Shaping a nanobody against a subunit of DNA polymerase V

The target is the autoproteolytic subunit of DNA polymerase V, an error-prone enzyme that lets bacteria copy past damaged DNA. The site is a patch of strands and neighbouring loops, and the binder is a 113-residue nanobody.

Target sequence: MALTVIGRPLRPGLRLPLFLSRVAAGFPSPAEDHIEASLSLDELCVVHPAATFFLRVVGDSMTGLGIFDGDILVVDRSITPRAGMVVVAVVNGEFTCKQLAYEHGAPVLRAANKAYPDIRLRDGEDLEVFGVVTRCIHKLPGI

Starting nanobody: DVQLVESGGGLVQPGGSLRLSCAASESISRLPVMAWYRQGPGEQRELVAVIILNSYIEYADSVKGRFTISRDNAKNMVYLLMSNLRPEDTAVYYCNRDDGGPWGQGTQVTVSS

The predicted pose of the binder on its target:
């Protein structure tokens, strides 16, 4: 599996309406029942712009978590990694994307694909995390 | 705990060049991010350049086209080649792994006005 940094957020993009469907009686007029906010993709996907990078995925070790070859990961370097989070870490000088776990107090990097082994750190090695994956942007087939 | 030591600063004429060096006490091949920052007199520390692994590089707008960051993992070194220097480049320059870790002493660059 390979990951390549392809960029970072520059400035907020186009704001588009977010439409909500409501089933309610006694609320404001029906026009307000289509409550919408103006929302950019940056606001939806980018919590800490200054700490955020976009990485392209090559490979299939995380398909069990809906991360596929060619996807773009939104990676936030300001989030403290915790068990259960998907992280980008450095292993053998290269980025890898795995789910963080702990066994007997030691960090373990788990693939979300049975064809791939877990990665366990050697005694005395520190886990080198680039950042936490917060979103995955998947281009659907035929587009 | 990686210690980073900056060197290569000095006094230089406007339009001149310098190469700053950052020596690491341990292997940097596993460190994802290496960066150069600078702090001028009475100013806040600002990012100058960042290199992620060996492929993604970003520069502050004020130094684009004049500065080049590189890393040599075999030598445990990070470099900043500064060209066409200007008086506003006068600052203490710091190398950092950009993870909230400690700052070194830095290296002074002075461009005579």
């Amino acid at each position: 599996m390979a990951l390549t940094v392809i960029g970072r957020p520059l400035r907020p993009g186009l704001r588009l309406p977010l439409f909500l469907s409501r089933v309610a009686a006694g609320f404001p007029s029906p026009a307000e029942d289509h409550i919408e906010a103006s929302l950019s993709l940056d606001e939806l996907c980018v919590v800490h712009p200054a700490a955020t990078f976009f990485l392209r995925v090559v490979g299939d070790s995380m398909t069990g978590l809906g991360i596929f070859d060619g996807d773009i990961l939104v990676v936030d370097r300001s989030i403290t990694p915790r068990a259960g989070m998907v992280v980008v870490a450095v292993v053998n000088g290269e980025f890898t994307c795995k789910q963080l776990a702990y066994e007997h107090g030691a960090p373990v990097l788990r693939a979300a694909n049975k064809a791939y082994p877990d990665i366990r750190l050697r005694d005395g090695e520190d886990l080198e995390v680039f950042g936490v994956v917060t979103r995955c942007i998947h281009k659907l087939p035929g587009i | 705990d990686v210690q980073l030591v900056e060197s290569g600063g000095g006094l230089v004429q406007p339009g001149g060049s310098l190469r700053l060096s950052c020596a690491a006490s341990e292997s940097i091949s596993r460190l994802p991010v290496m960066a150069w920052y600078r702090q001028g007199p009475g100013e806040q520390r600002e990012l100058v350049a960042v290199i992620i692994l060996n492929s993604y590089i970003e520069y502050a707008d004020s130094v684009k086209g004049r500065f080049t960051i590189s890393r040599d993992n075999a030598k445990n070194m990070v470099y900043l080649l500064m060209s066409n220097l200007r008086p506003e480049d006068t600052a203490v320059y710091y190398c950092n792994r950009d993870d909230g870790g400690p700052w070194g002493q830095g290296t002074q660059v002075t461009v005579s006005s």

Numbering runs sequentially along each chain, with no antibody scheme. All structures and outcomes here are computed, and none has been confirmed by experiment.

The target's strands present hydrophobic V5, F53, V90, F95 and F130, while its loops carry charged R8, R77 and E128. The nanobody starts with its CDR1 and CDR2 loops against this surface and CDR3 reaching target R77 and E128. Each trial edits the incumbent, the best design so far.

Trial 1 makes R30N in CDR1, where the arginine forms a salt bridge with target E128. Predicted binding improves, and the variant becomes the incumbent. The asparagine rests against target V90 and hydrogen bonds to the backbone of target G93. A short amide gripping the backbone may be worth more here than a charge pair on a long, flexible side chain.

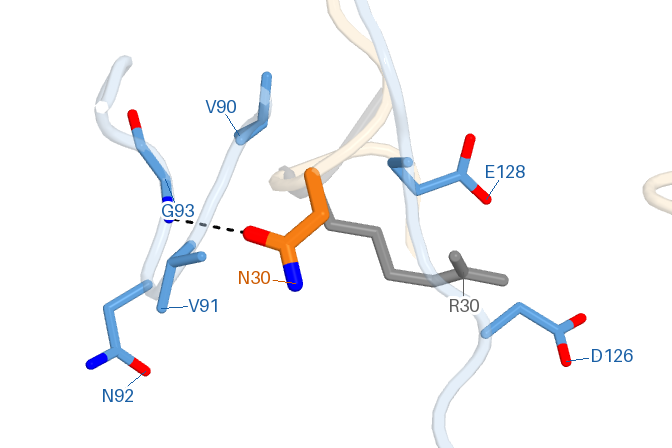
R30N near target V90, G93 and E128, with the old side chain gray, the new one orange and target residues blue. The close-ups each come from a single predicted structure, whose polar contacts are dashed; the discussion ignores those that don't recur across predictions.

Trial 2 combines N30R, L31D, I52L and Y56T. Beside the backbone-bonded N30, L31 touches target E128, while in CDR2, I52 meets target F53, F95 and F130 and Y56 lies on target V5 and G7. The variant shows a large loss in predicted affinity and is dropped. It has no reliable pose, but losing the asparagine and putting an acid near target E128 are both plausible costs.

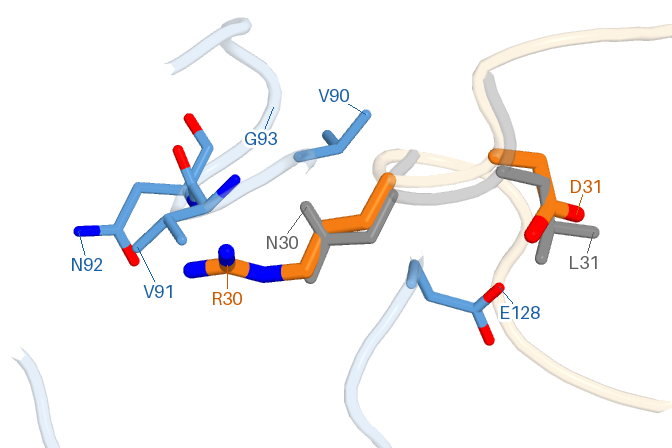
N30R and L31D laid onto the earlier design's pose, near target V90, G93 and E128.

Trial 3 pairs V33Y with L53M. V33 contacts target R77 and F130, and L53 contacts target V90, E94 and F95. In modelled binding, the variant is about unchanged, so the incumbent stays. The tyrosine additionally reaches target F53, and the methionine trades target E94 for G93. Both positions seem to have room for a longer side chain, though the pair brings no net benefit.

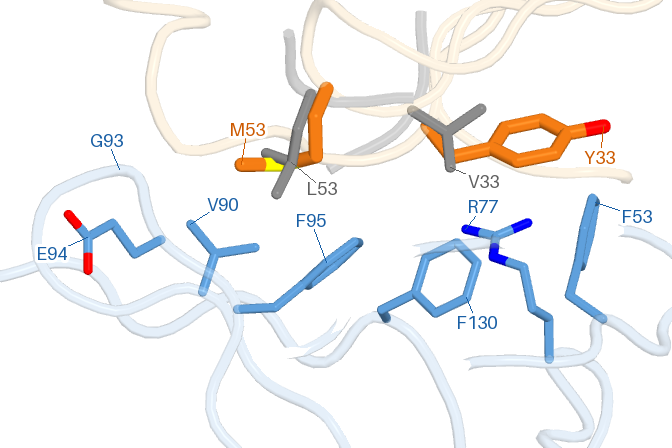
V33Y and L53M with target F53, R77, V90, F95 and F130.

Trial 4 makes S29L and N30R. S29 only grazes target V90 and G93, the residues that N30 holds. Relative to the incumbent, predicted binding deteriorates sharply. The new contacts are uncertain, but undoing the edit from trial 1 probably contributes.

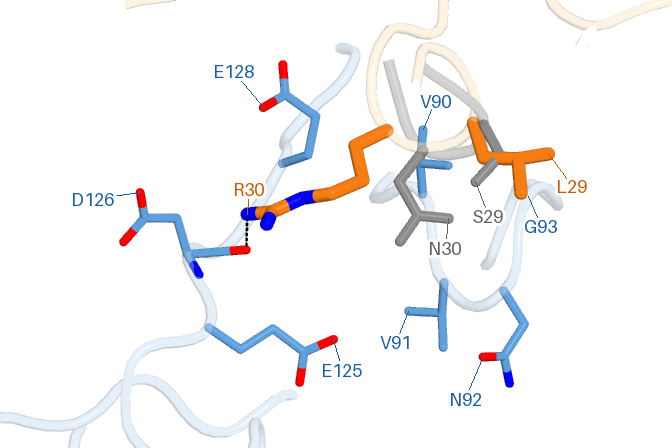
S29L and N30R near target V90, G93 and E128.

Trial 5 brings together I28L, N30R, V33L and I52V. I28 has no lasting target contact, N30 bonds to target G93, and V33 and I52 share target F130. The modelled complex appears less stable than the incumbent. L33 adds target F53, V52 adds target V5, and binder R97 gains a backbone hydrogen bond to target R77. However, R30 only brushes target D126 and E128, L31 leaves target E128, and L53 leaves target V90 and E94. Those losses may outweigh the gains.

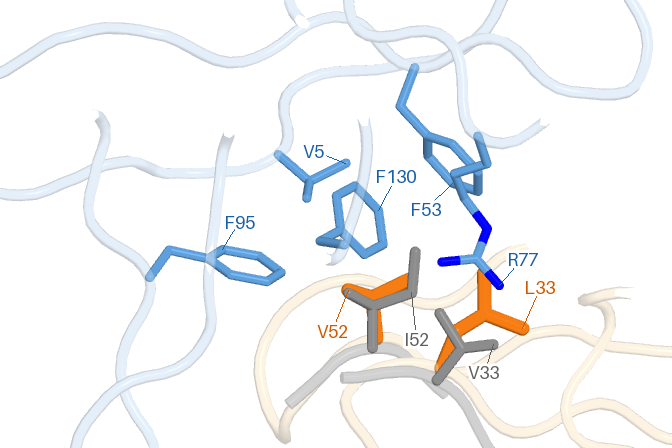
V33L and I52V with target V5, F53, R77, F95 and F130.

Trial 6 makes N30W, P32F, L53I and Y56H. N30, P32 and L53 all lean on target V90, with P32 also touching target F130, and Y56 covers target V5 and G7. Together the edits are predicted to diminish affinity greatly. No dependable pose emerges, possibly because two new aromatic side chains crowd a closely fitting CDR1.

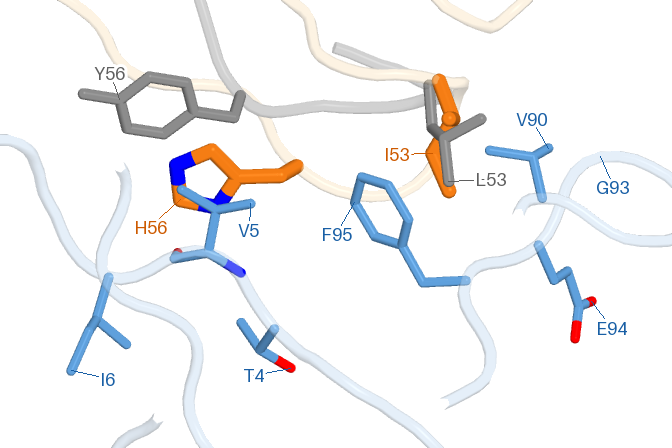
L53I and Y56H near target V5, V90, E94 and F95.

Trial 7 makes N30H alone, replacing the amide that sits by target V90 and bonds to target G93. Binding under this edit is predicted to be impaired. The histidine lies against target E128 instead, and binder L31 loses its contact there. Histidine can form hydrogen bonds too, so the preference for asparagine likely reflects its particular reach and geometry.

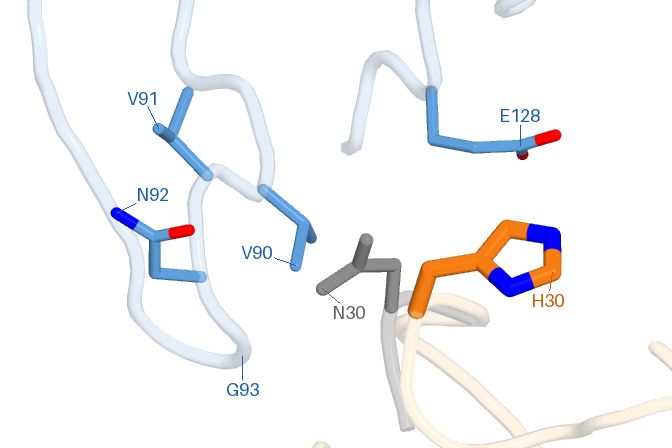
N30H beside target V90, N92, G93 and E128.

Trial 8 combines P32V, V33Y, I52W and L53V. Between them, the old residues cover target F53, R77, V90, E94, F95 and F130. The computed result is a large loss in affinity, with no trustworthy placement of the binder. Tryptophan may be too bulky for the space among the target's phenylalanines, although any of the four edits could contribute.

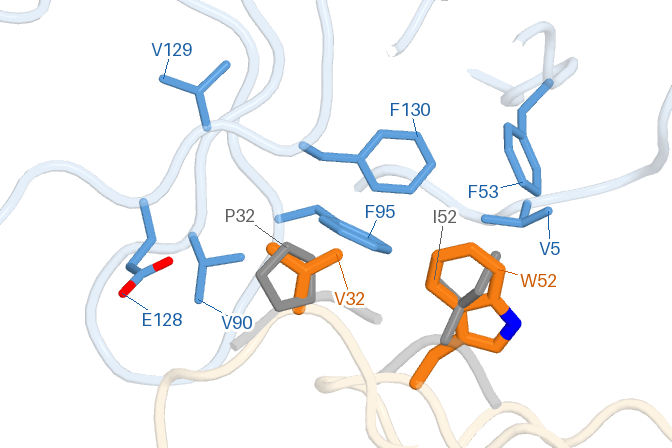
P32V and I52W with target F53, V90, F95 and F130.

Trial 9 pairs P32T, at the proline touching target V90 and F130, with Y56F, at the tyrosine over target V5 and G7. In predicted binding, the variant is impaired, and its contacts cannot be read with confidence. Threonine may put a hydroxyl against a hydrophobic surface, while phenylalanine removes one that may have been useful.

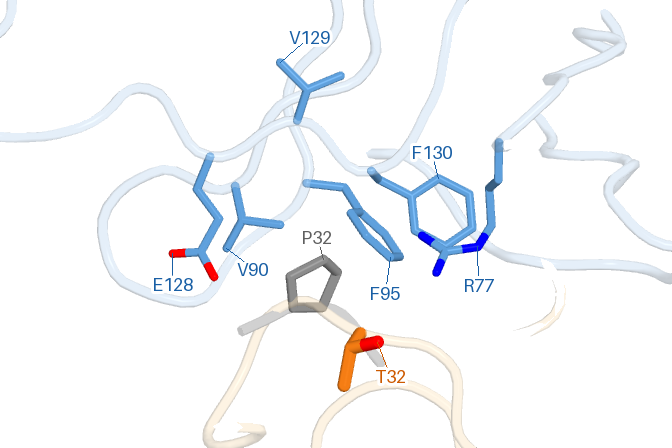
P32T near target V90, F95 and F130.

Trial 10 makes S29I and L53M. The serine skims target V90 and G93, and the leucine rests on target V90, E94 and F95. Against the incumbent, predicted binding improves, and both edits are carried forward. I29 settles onto target G93, while M53 keeps the leucine's partners. Glycine leaves its backbone accessible, so a larger hydrophobic neighbour may cover it better than serine does. The methionine could also help, and the two effects are not separated.

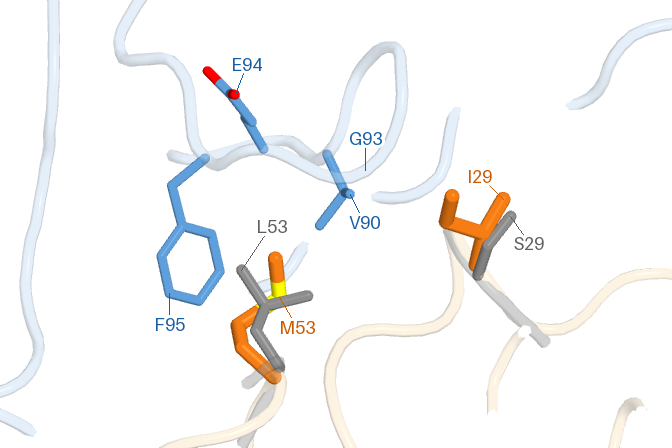
S29I and L53M with target V90, G93, E94 and F95.

Trial 11 makes S55T at a CDR2 position with no consistent target contact. The modelled complex appears about as stable as the incumbent, and the edit is not kept. Threonine finds no steady partner either, so its extra methyl presumably has little to act on.

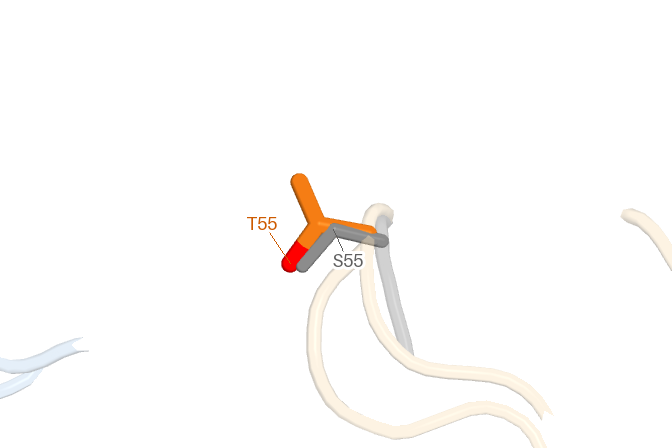
S55T, with no target residue near enough to draw.

Trial 12 pairs I29L with N30R. I29 touches target G93, and N30 now bonds to the backbone of both target N92 and G93. The pair is expected to diminish affinity. L29 keeps the glycine contact, while R30 returns to its salt bridge with target E128 and binder L31 loses its hold there. As trial 1 suggested, that charge pair seems a poor substitute for backbone hydrogen bonds.

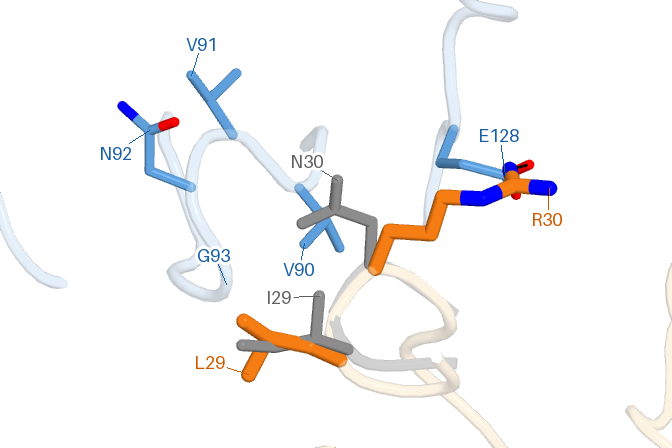
I29L and N30R near target N92, G93 and E128.

Trial 13 makes V33K and I52E. V33 lies against target R77 and F130, and I52 against target F53, F95 and F130. Predicted binding is severely impaired. There is no credible pose, but chemistry offers a likely reason: lysine would approach a positive arginine, and glutamate would have to shed water to sit among aromatic rings.

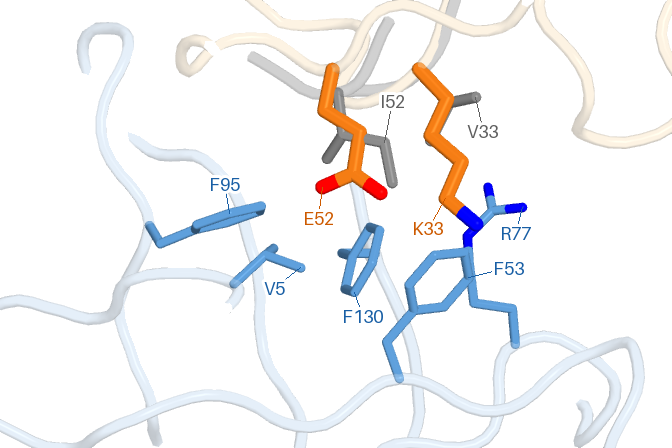
V33K and I52E laid onto the earlier design's pose, with target F53, R77, F95 and F130.

Trial 14 makes I28L alone, at a CDR1 residue that has no steady partner on the target. The variant shows a loss in computed affinity. Leucine has no such partner either, yet binder L31 comes away from target E128. Direct contacts at position 28 do not explain this result, and its side chain may instead help shape the loop.

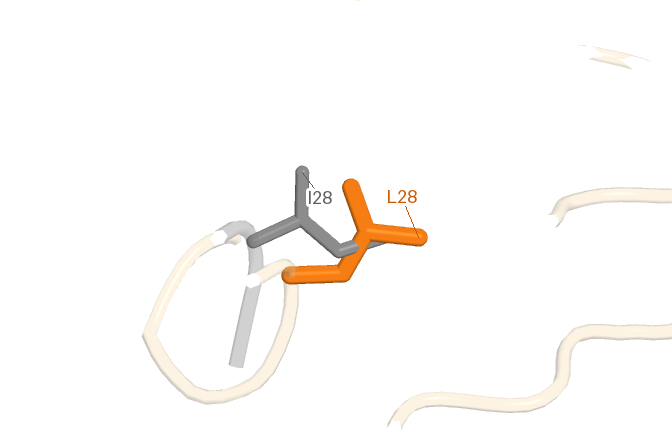
I28L, with no target residue within drawing distance.

Trial 15 combines P32R and E58Y. P32 nestles against target V90, F95 and F130, and E58 forms a salt bridge with target R8. Modelled binding is far weaker, and the pose is unresolved. The pair probably costs in two ways, by pushing a long charged side chain at a hydrophobic patch and by removing the acid that pairs with target R8.

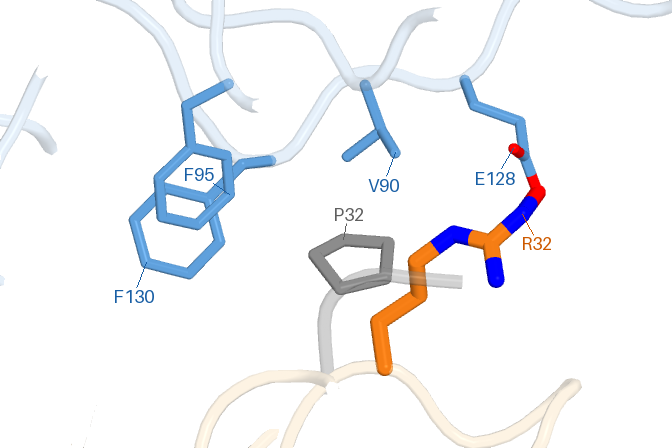
P32R with target V90, F95, E128 and F130.

Trial 16 makes L31I, P32T, V33P and I52W. L31 touches target E128, and the other three gather around target F130. Compared with the incumbent, predicted binding deteriorates greatly, leaving no firm contacts to inspect. Moving the proline along by one position could distort CDR1, and tryptophan may again be too large.

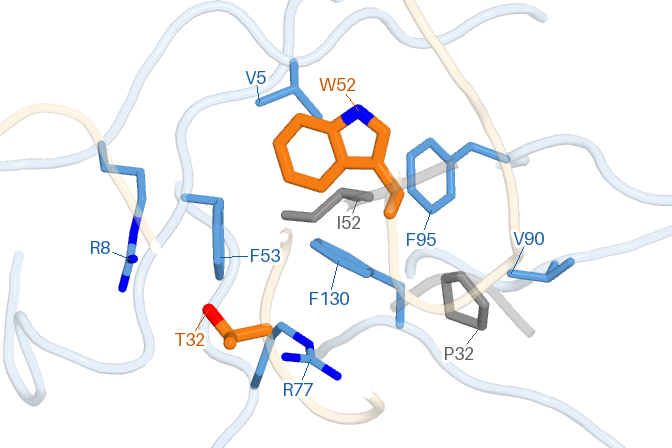
P32T and I52W near target F53, V90, F95 and F130.

Trial 17 combines L31I, P32G, V33Y and I57L. L31 contacts target E128, P32 contacts target V90, F95 and F130, V33 contacts target R77 and F130, and I57 has no regular target contact. The modelled complex appears more stable than the incumbent, and all four edits are kept.

I31 and G32 make only faint contact and L57 still has no steady partner, but Y33 spans target F53, R77 and F130. Elsewhere, N30 gains target E128, I52 gains target V5, and R97 adds a backbone hydrogen bond to target R77. Glycine may give the loop the room or flexibility to seat the tyrosine. That would fit trials 3 and 8, where Y33 beside proline or valine brings no gain, but no single edit can take the credit.

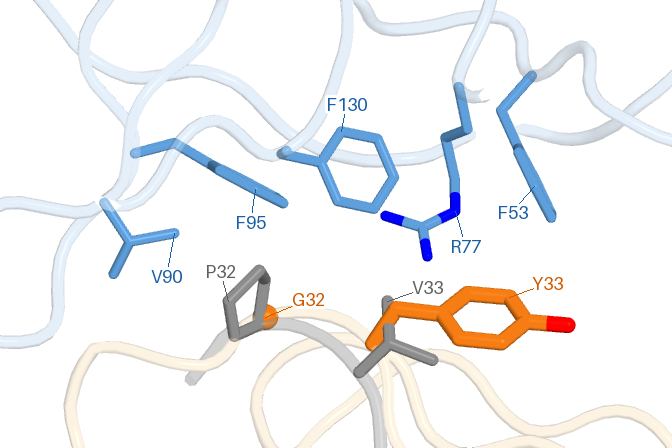
P32G and V33Y with target F53, R77, V90, F95 and F130.

The design from trial 17 is the best overall, carrying S29I, R30N, L31I, P32G, V33Y, L53M and I57L. Its predicted binding is far better than that of the start, and its modelled interface is moderately confident.

Final nanobody: DVQLVESGGGLVQPGGSLRLSCAASESIINIGYMAWYRQGPGEQRELVAVIIMNSYLEYADSVKGRFTISRDNAKNMVYLLMSNLRPEDTAVYYCNRDDGGPWGQGTQVTVSS

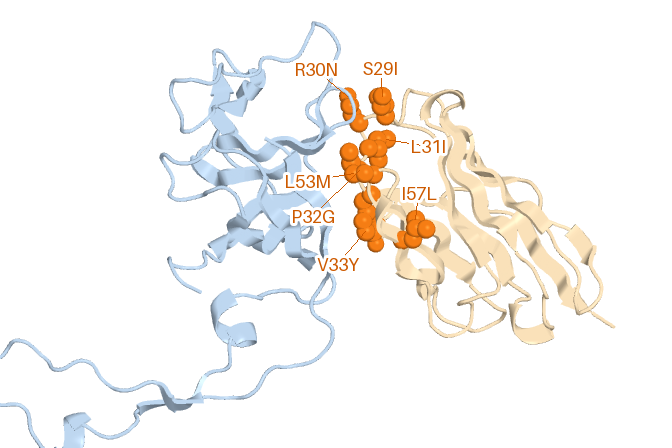
The whole final complex, with the target pale blue, the binder pale orange and side chains that differ from the start as orange spheres.

For this target, the predictions favor hydrophobic cover over the strands and well-placed polar groups at the loops. The clearest preference is asparagine at binder position 30, bonding to the backbone of target N92 and G93. The cover, whose parts are only tested in combination, comes from I29 over target G93, Y33 and a medium-sized aliphatic I52 among the target's phenylalanines, M53 across target V90 and F95, and Y56 by target V5. Binder E58 and R97 supply opposite charges for target R8 and E128.

The predictions argue against arginine or histidine at binder position 30 and leucine at 28. Less directly, they discourage charges at 32, 33 and 52, tryptophan at 52, and bulk at 32, where glycine is the only replacement found in an improved design.